# Pairing with a strand: a minibinder for a cyanobacterial L,D-transpeptidase domain

An exposed protein strand offers backbone hydrogen bonds to any partner that can lie alongside it. Water can make those bonds too, so recognition also depends on side chains that hold the partner in register and cover the greasy surfaces nearby. This was the problem posed by a site on an L,D-TPase catalytic domain-containing protein from Cyanobacteriota. All structures and outcomes here were computed rather than measured, with each mutation judged by comparing predicted interfaces.

Target sequence, possibly a single domain: MKWILAFVSVWVFFGETQAIAVPDWRSTAEITLSEPQTNEIRVVVRPKLRRVYLYEGKVIIASYAIAIGKPGWETPPGQYQIFSKEVNPVFKNFKTGKMIQPGPNNPLGVRWIGFWTDGKTQLGFHGTNEPELIGQAVSHGCIRMRNKDVVALFEKVSIGTPVIVE

Starting binder: DFRVTTWKVTVKTDEGEMKALLIKQKDGDDVSYELLAVHKGKKYMIPFKKMSEFPEKAFELYDMVQ

Structure prediction before any mutation:
Amino acid sequence: MKWILAFVSVWVFFGETQAIAVPDWRSTAEITLSEPQTNEIRVVVRPKLRRVYLYEGKVIIASYAIAIGKPGWETPPGQYQIFSKEVNPVFKNFKTGKMIQPGPNNPLGVRWIGFWTDGKTQLGFHGTNEPELIGQAVSHGCIRMRNKDVVALFEKVSIGTPVIVE
Amino acid sequence: DFRVTTWKVTVKTDEGEMKALLIKQKDGDDVSYELLAVHKGKKYMIPFKKMSEFPEKAFELYDMVQ
Repeated sequence: MKWILAFVSVWVFFGETQAIAVPDWRSTAEITLSEPQTNEIRVVVRPKLRRVYLYEGKVIIASYAIAIGKPGWETPPGQYQIFSKEVNPVFKNFKTGKMIQPGPNNPLGVRWIGFWTDGKTQLGFHGTNEPELIGQAVSHGCIRMRNKDVVALFEKVSIGTPVIVE
Repeated sequence: DFRVTTWKVTVKTDEGEMKALLIKQKDGDDVSYELLAVHKGKKYMIPFKKMSEFPEKAFELYDMVQ
């Protein structure tokens, strides 16, 4: 009686425990896909030339002057995808937490287009409150553009648009 | 001959939700896929070659981002 109760309970628990082990969550998961968006747009940054090129297929349809990272702070070469876009971004100093609202004193200017992150910082294209520095190697890895030019780029790119840094 | 196609992806479970991008690049005959998520400022990415792999790669990405 006590062995049958103990072993029946143990075997039933072991069997029921194994049978009621956590179900495969994949069988209850849902995957949804949006409607696709297709285009032939890619962005190519050529830091040595201080320029960014907008391609549609094999044709360059626009080019803009840029400021680039200073020596030791180069934008890492590679292939990336745009993962964020912001109109009139708020600037946050990641060292101090200081915030600058949109306006003429905001160092990001009027647009942000993010394509790179290491989990701590982000790099992207942005405007500027110092357009006289365009063409120079002065940033910490972001690609600075005149506000007019970054607005034009922003209107032609989408989340997922490839960015190639050479 | 160069094209990029993107989809917004949501993977939803009882435990949480992941939002990601599925990105297809076609360059002539070369076709590649990539799943991309950004979570708490960190980028997670899984490349693959065929659309038929997508459901398994989506679950794999979900496990990576928690």

In the starting model, the first strand of the 66-residue binder paired with the target from E30 to N39. The binder's other strands reached target Q81, F83, T117, G119 and I159, while its helix lay against target W25, R26, A29, I31 and L33. Each mutation was made in the binder, on the best design so far, and was compared with that design.

## 1. T5N

The calculation strongly disfavored T5N. In the binder's first strand, T5 had rested against target P36 and T38 and hydrogen-bonded to T38. With asparagine, no reliable binding arrangement emerged. Asparagine can also form hydrogen bonds, but it lacks threonine's methyl group and strand-favoring branched shape, either of which may have mattered.

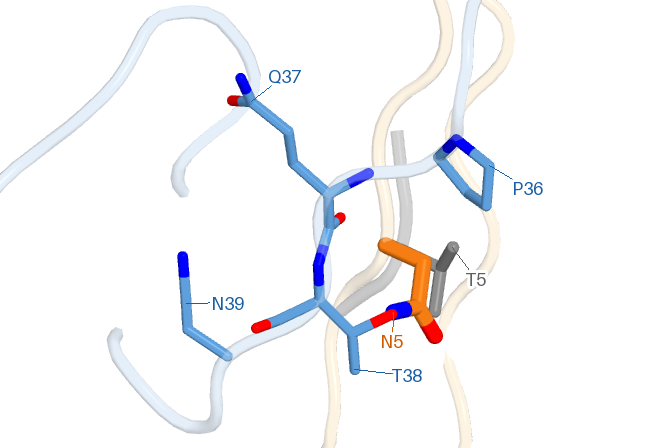
T5N overlaid on the earlier pose, with the old side chain gray, the new one orange, and target P36, Q37, T38 and N39 blue. Here and below, any dashes link polar atoms that lie close in one sampled model; the discussion ignores those that don't recur across predictions.

## 2. E56V

E56V made no appreciable difference and was not kept. Neither glutamate nor valine at this helix position held a steady contact with the target. Elsewhere, binder V11 met target I31, and the backbone of binder G41 lost its hydrogen bond to target T117.

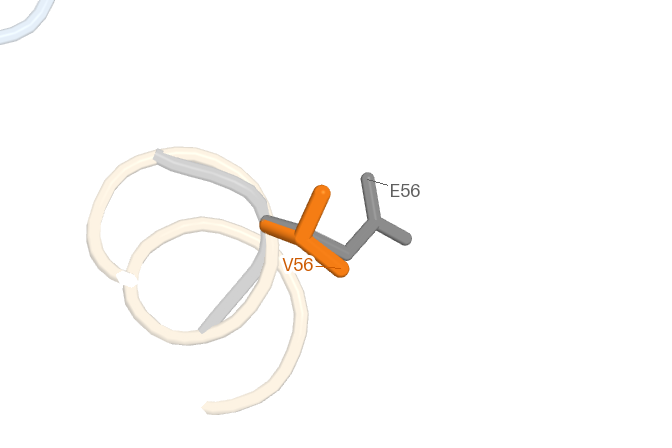
E56V with the old binder overlaid on the new pose and no target residue close enough to draw.

## 3. V4L

V4L was disfavored by the calculation. Binder V4 had paired its backbone with target N39 and fitted against target P162, whereas the leucine design could not be placed with confidence. Leucine is also hydrophobic, so the result suggested a need for valine's compactness or its greater preference for strands.

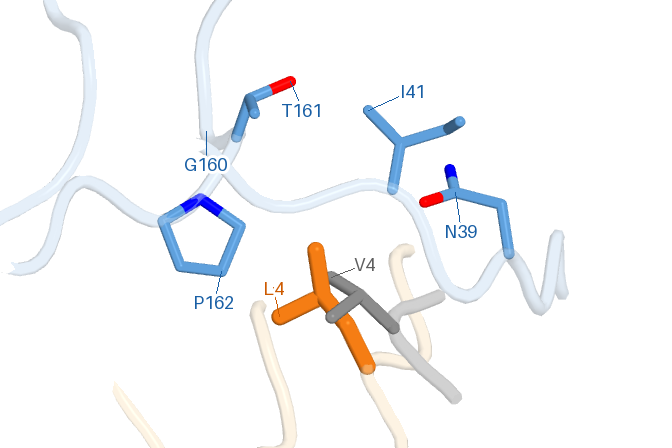
V4L beside target N39, I41, G160 and P162.

## 4. V9M

The calculation was indifferent to V9M, and valine stayed. Methionine lay against target L33 just as valine had, and binder L22 also came into contact with that leucine. This part of the first strand accepted a longer, flexible side chain without evident benefit.

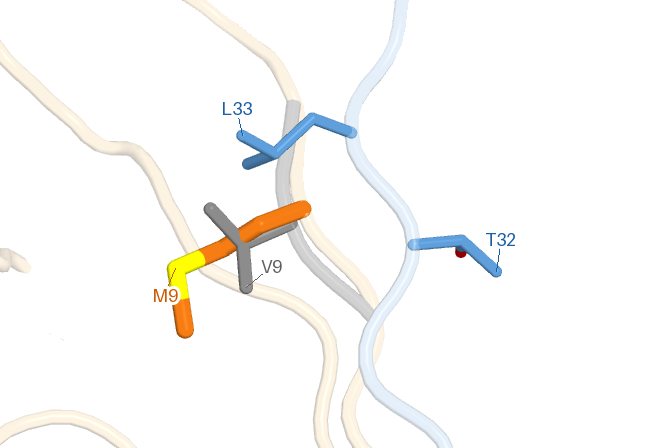
V9M near target T32 and L33, with the old binder overlaid on the new pose.

## 5. F2N

F2N was heavily disfavored. At the start of the first strand, binder F2 had lain against target E40 and R42, and its replacement left no dependable model of the complex. Charged residues have hydrocarbon stems that a ring can cover, and a small polar amide probably could not do the same job.

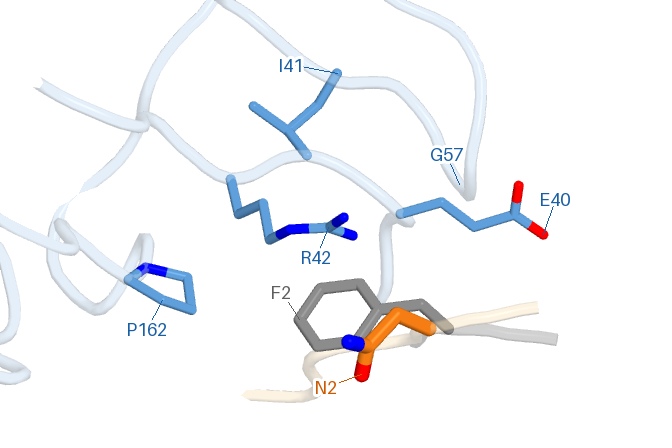
F2N overlaid on the earlier pose, near target E40, R42, G57 and P162.

## 6. T5K

The calculation disfavored T5K by a wide margin. The binder's placement became uncertain, so no new contacts could be assigned. Lysine and asparagine differ in length and charge, yet neither replaced threonine beside target P36 and T38. The likelier cause was thus the loss of threonine's own combination of branching and a hydroxyl group.

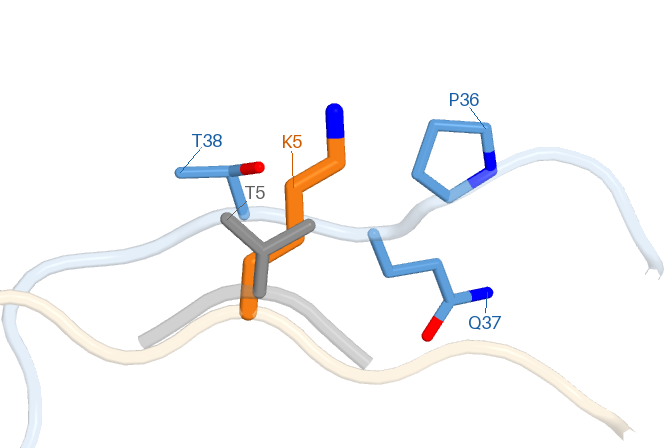
T5K overlaid on the earlier pose, near target P36, Q37 and T38.

## 7. F2Y

F2Y was disfavored, though less severely than F2N. Tyrosine retained the ring that had covered target E40 and R42, but the complex was still not confidently predicted. An aromatic ring may have met part of the requirement, while the added hydroxyl brought unwanted bulk or polarity.

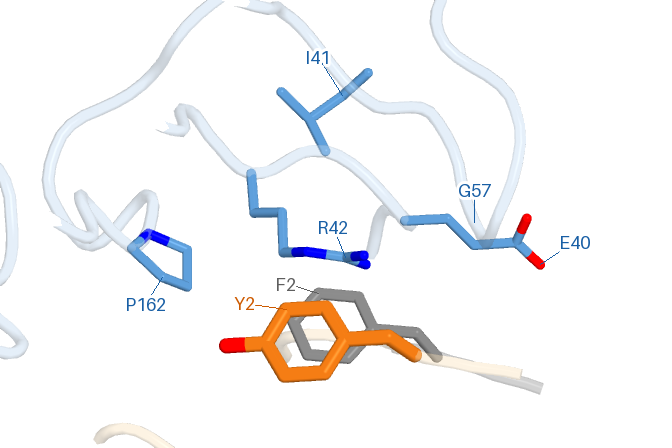
F2Y overlaid on the earlier pose, beside target E40, R42, G57 and P162.

## 8. F2R

With F2R, the design was strongly disfavored. No trustworthy arrangement replaced the phenylalanine contacts. Arginine could in principle pair with target E40, but it would also bring positive charge close to target R42. Together, the substitutions at this position pointed to a preference for a nonpolar ring despite the charged surroundings.

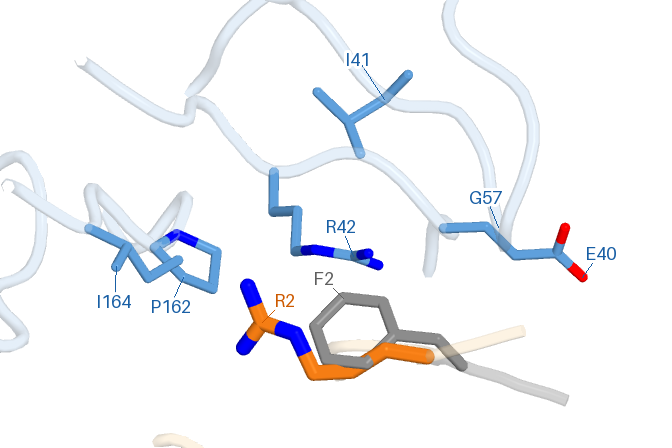
F2R overlaid on the earlier pose, near target E40, R42, P162 and I164.

## 9. D1H

The calculation disfavored D1H. The binder's N-terminal aspartate had only grazed target K58, yet the histidine design had no well-defined position on the target. A longer-range attraction between opposite charges may have been lost, but so faint a contact did not explain the result by itself.

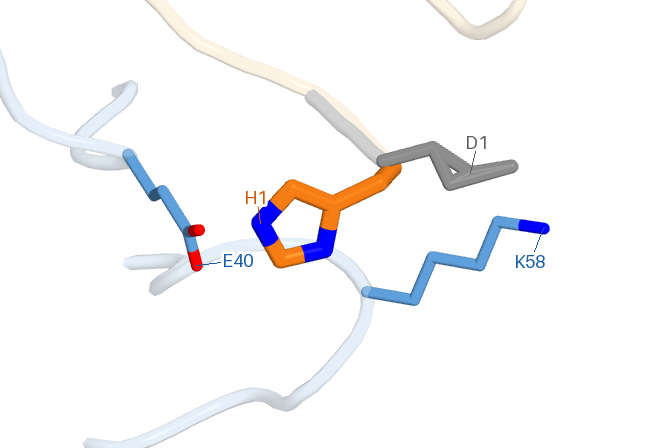
D1H overlaid on the earlier pose, near target E40 and K58.

## 10. F54Y

F54Y was neither favored nor disfavored, and was set aside. From the binder's helix, either ring covered target I31 and L33. Other contacts shifted both ways: for example, binder L36 reached target F83, while binder V9 left target L33. The hydroxyl that had been costly at binder position 2 was tolerated here.

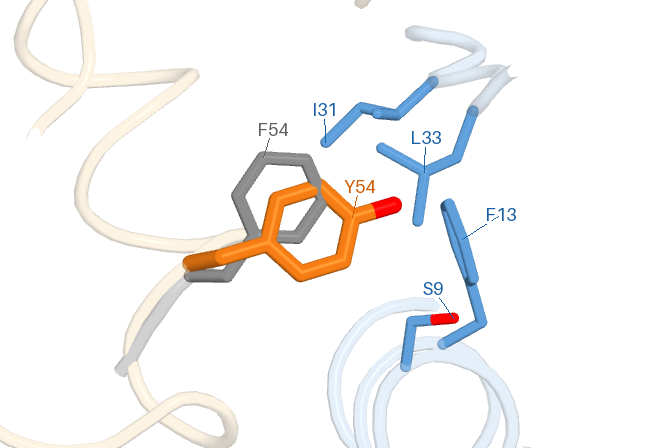
F54Y near target S9, F13, I31 and L33, with the old binder overlaid on the new pose.

## 11. V38F

V38F left the prediction essentially unchanged, so the starting binder remained the best design so far. Both side chains touched target F83 from the binder's third strand. The larger aromatic group found no additional partner.

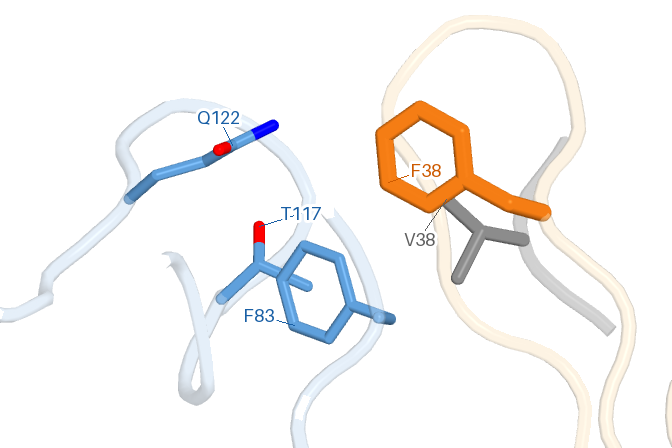
V38F beside target F83, T117 and Q122.

## 12. K43M

K43M was strongly favored by the calculation and became the best design so far. In the binder's fourth strand, lysine had merely brushed target Y80 and T117. Methionine settled against target F83, W116 and T117. Contacts also appeared between binder V4 and target N39, binder Q25 and target P162, and binder L36 and target F83.

Lysine's charged tip is costly to remove from water. An uncharged chain of similar reach could presumably lie on this aromatic patch without that penalty.

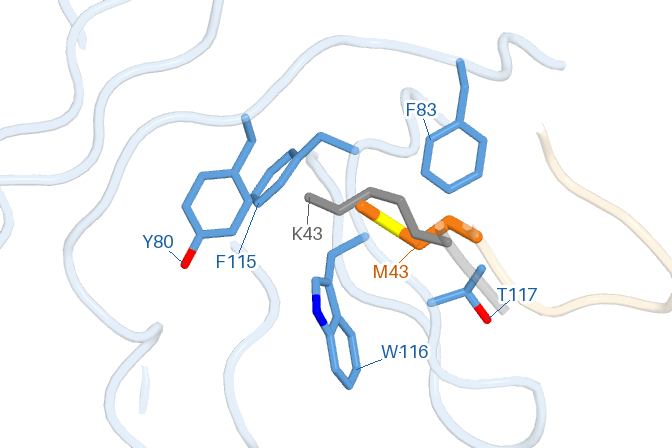
K43M among target Y80, F83, F115, W116 and T117.

## 13. K12M

Added to the design carrying M43, K12M had little effect and was not retained. Either residue paired with target E30 through its backbone, an interaction that requires no particular side chain. A new contact between binder T13 and target A29 brought no clear advantage.

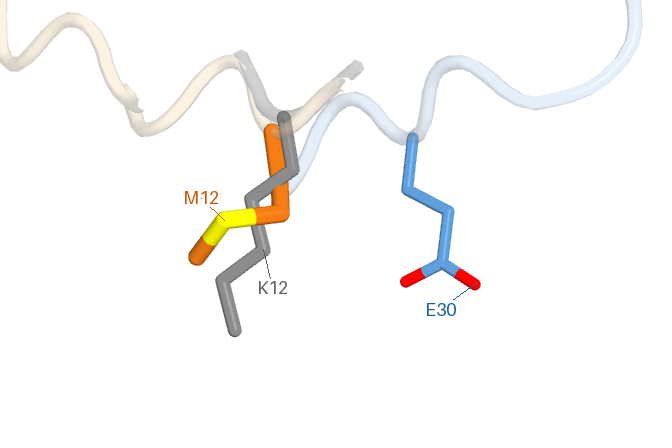
K12M beside target E30.

## 14. E34R

The calculation favored E34R, which was carried forward with K43M. Glutamate in the binder's third strand had hydrogen-bonded to target Q81. Arginine instead lay along target Q79 and bonded to its backbone, a role suited to a long side chain tipped with hydrogen-bond donors. Binder D27 also gained a salt bridge to target K58, while binder Q25 left target P162, so the benefit may not have been wholly local.

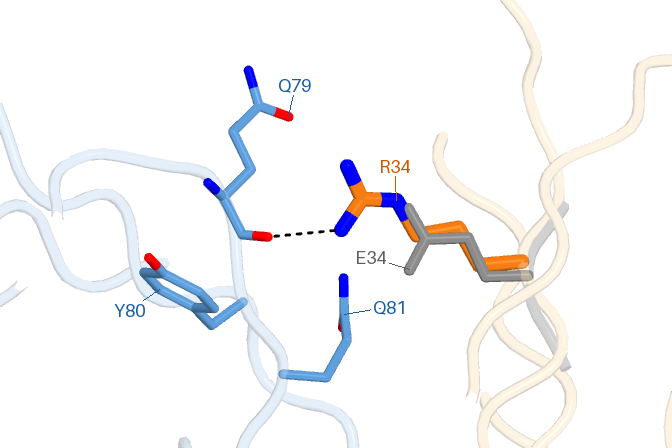
E34R beside target Q79, Y80 and Q81.

## 15. M43Q

M43Q came out about even with the best design so far, and methionine stayed. Glutamine gave up target F83 but kept W116, and it touched target T117 and hydrogen-bonded to that residue's backbone. The polar links made by binder D27 and R34 disappeared. Since a polar amide served about as well as methionine, the earlier gain probably owed more to a well-fitting, uncharged side chain than to hydrophobicity alone.

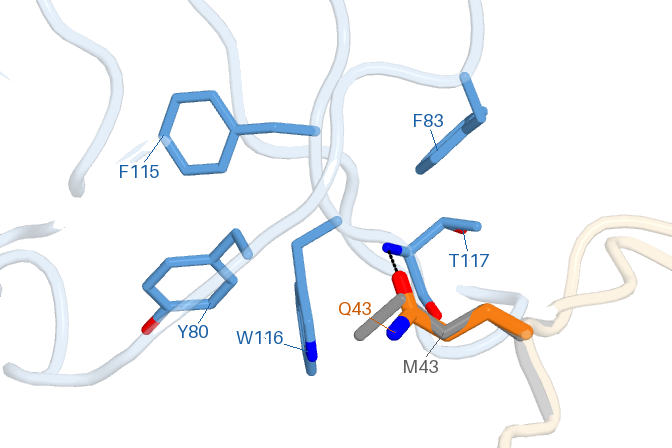
M43Q among target Y80, F83, F115, W116 and T117.

## 16. K40T

The calculation showed no preference for K40T, and it was dropped. This loop lysine had only skimmed target G119, and threonine made no lasting contact. Binder T5 lost its packing against target T38, and binder D27 its salt bridge to target K58, without evident cost.

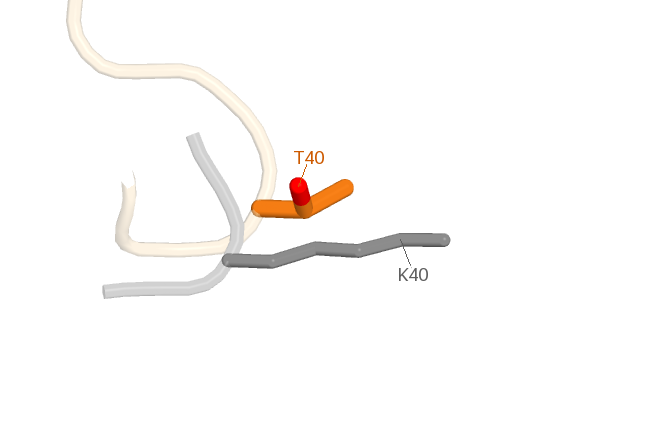
K40T, with no target residue close enough to draw.

## 17. V9G

V9G was effectively neutral and was not adopted. Glycine scarcely reached target T32 and L33, but binder L22 took up contact with L33, and binder M43 gained a backbone hydrogen bond with target T117. These changes may have offset the missing side chain, although glycine is usually a poor strand former.

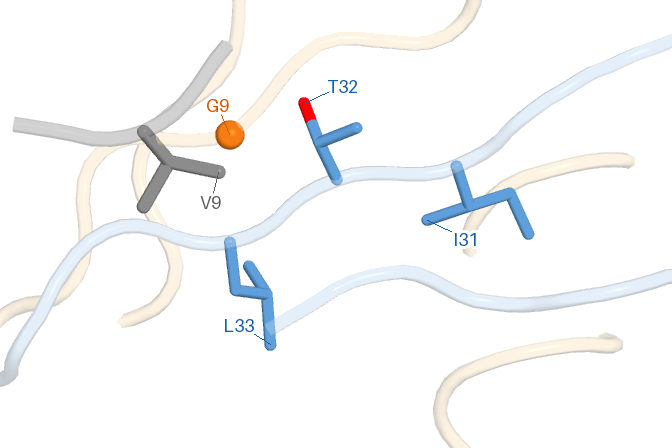
V9G beside target I31, T32 and L33.

## 18. F59L

F59L was favored and joined K43M and E34R in the best design so far. In the preceding model, this helix phenylalanine had contacted target R26, A29 and I31. Leucine kept R26 and I31 and exchanged A29 for W25. Meanwhile, binder V11 met target I31, binder T13 met target A29, and the backbone of binder D14 bonded to target T28. The smaller side chain may have let this stretch of the target sit closer to the binder's first strand and the following loop.

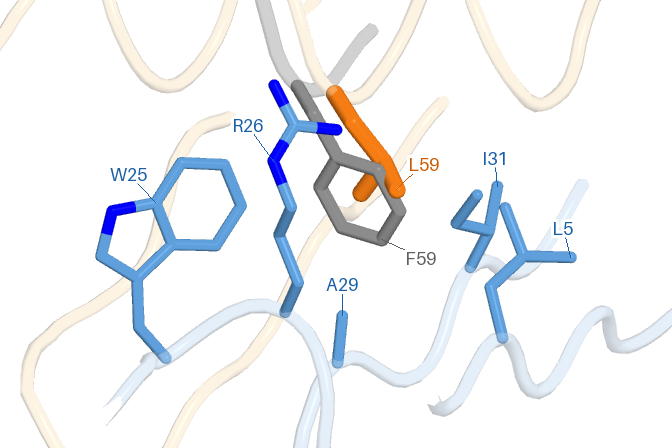
F59L among target L5, W25, R26, A29 and I31.

## 19. K8D

The calculation disfavored K8D, so lysine was kept. Aspartate preserved the first strand's backbone bonds to target S34 and even added packing there. Farther away, binder R3 and I23 gained contacts, but binder F2 left target G57, and binder R34 and G41 lost hydrogen bonds to target Q79 and T117, respectively. The local contacts did not explain the decline; the charge reversal or aspartate's weak preference for strands may have contributed.

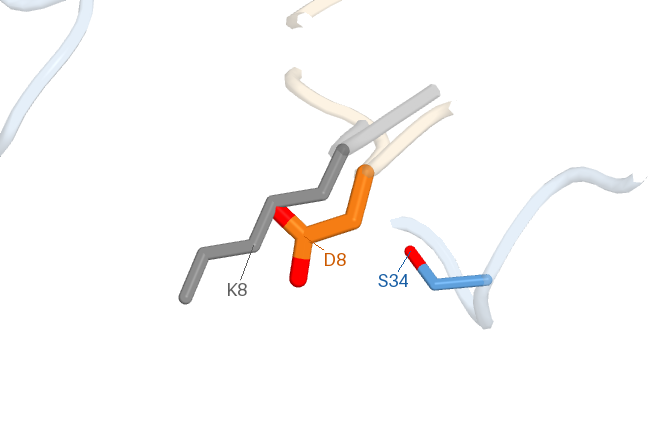
K8D beside target S34.

## What the target asked of a binder

The best design overall carried K43M, E34R and F59L, and the calculation strongly favored it over the start. Its interface was confidently predicted, although real binding remained unknown.

Final binder: DFRVTTWKVTVKTDEGEMKALLIKQKDGDDVSYRLLAVHKGKMYMIPFKKMSEFPEKALELYDMVQ

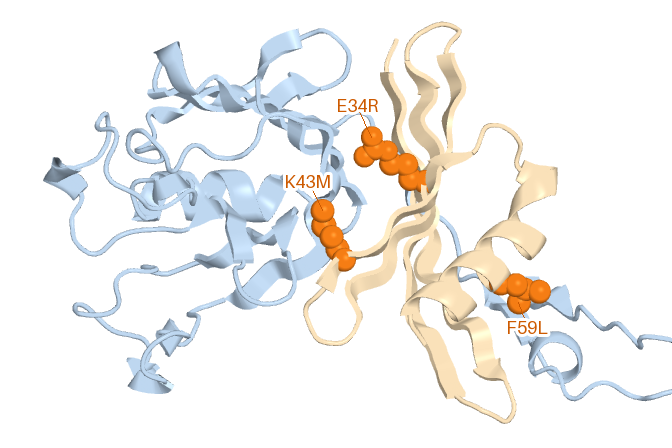
The final complex, with the target pale blue, the binder pale orange, and side chains that differ from the start as orange spheres.

The predictions favored a binder built around backbone pairing, with binder positions 4, 6, 8, 10 and 12 running along the target from N39 back to E30. The beginning of that binder strand was the least forgiving region tested. It called for a nonpolar ring at position 2 against target E40, R42 and P162, a compact valine at 4, and threonine at 5 to bond with target T38.

The predicted gains lay on either side of the paired strand. Binder position 43 did best with a long, uncharged side chain against target W116 and T117, whether methionine or glutamine. Position 34 preferred arginine, which reached the backbone of target Q79, to glutamate. Position 59 preferred leucine to phenylalanine against target W25, R26 and I31. Binder positions 9, 12, 38, 40, 54 and 56 tolerated the mutations tried but gained nothing from them.

On these predictions, the choices to avoid in the binder were polar or charged replacements for F2, extra bulk at V4, loss of threonine at 5, histidine in place of D1, aspartate in place of K8, and a lysine at 43 facing the target's aromatic patch.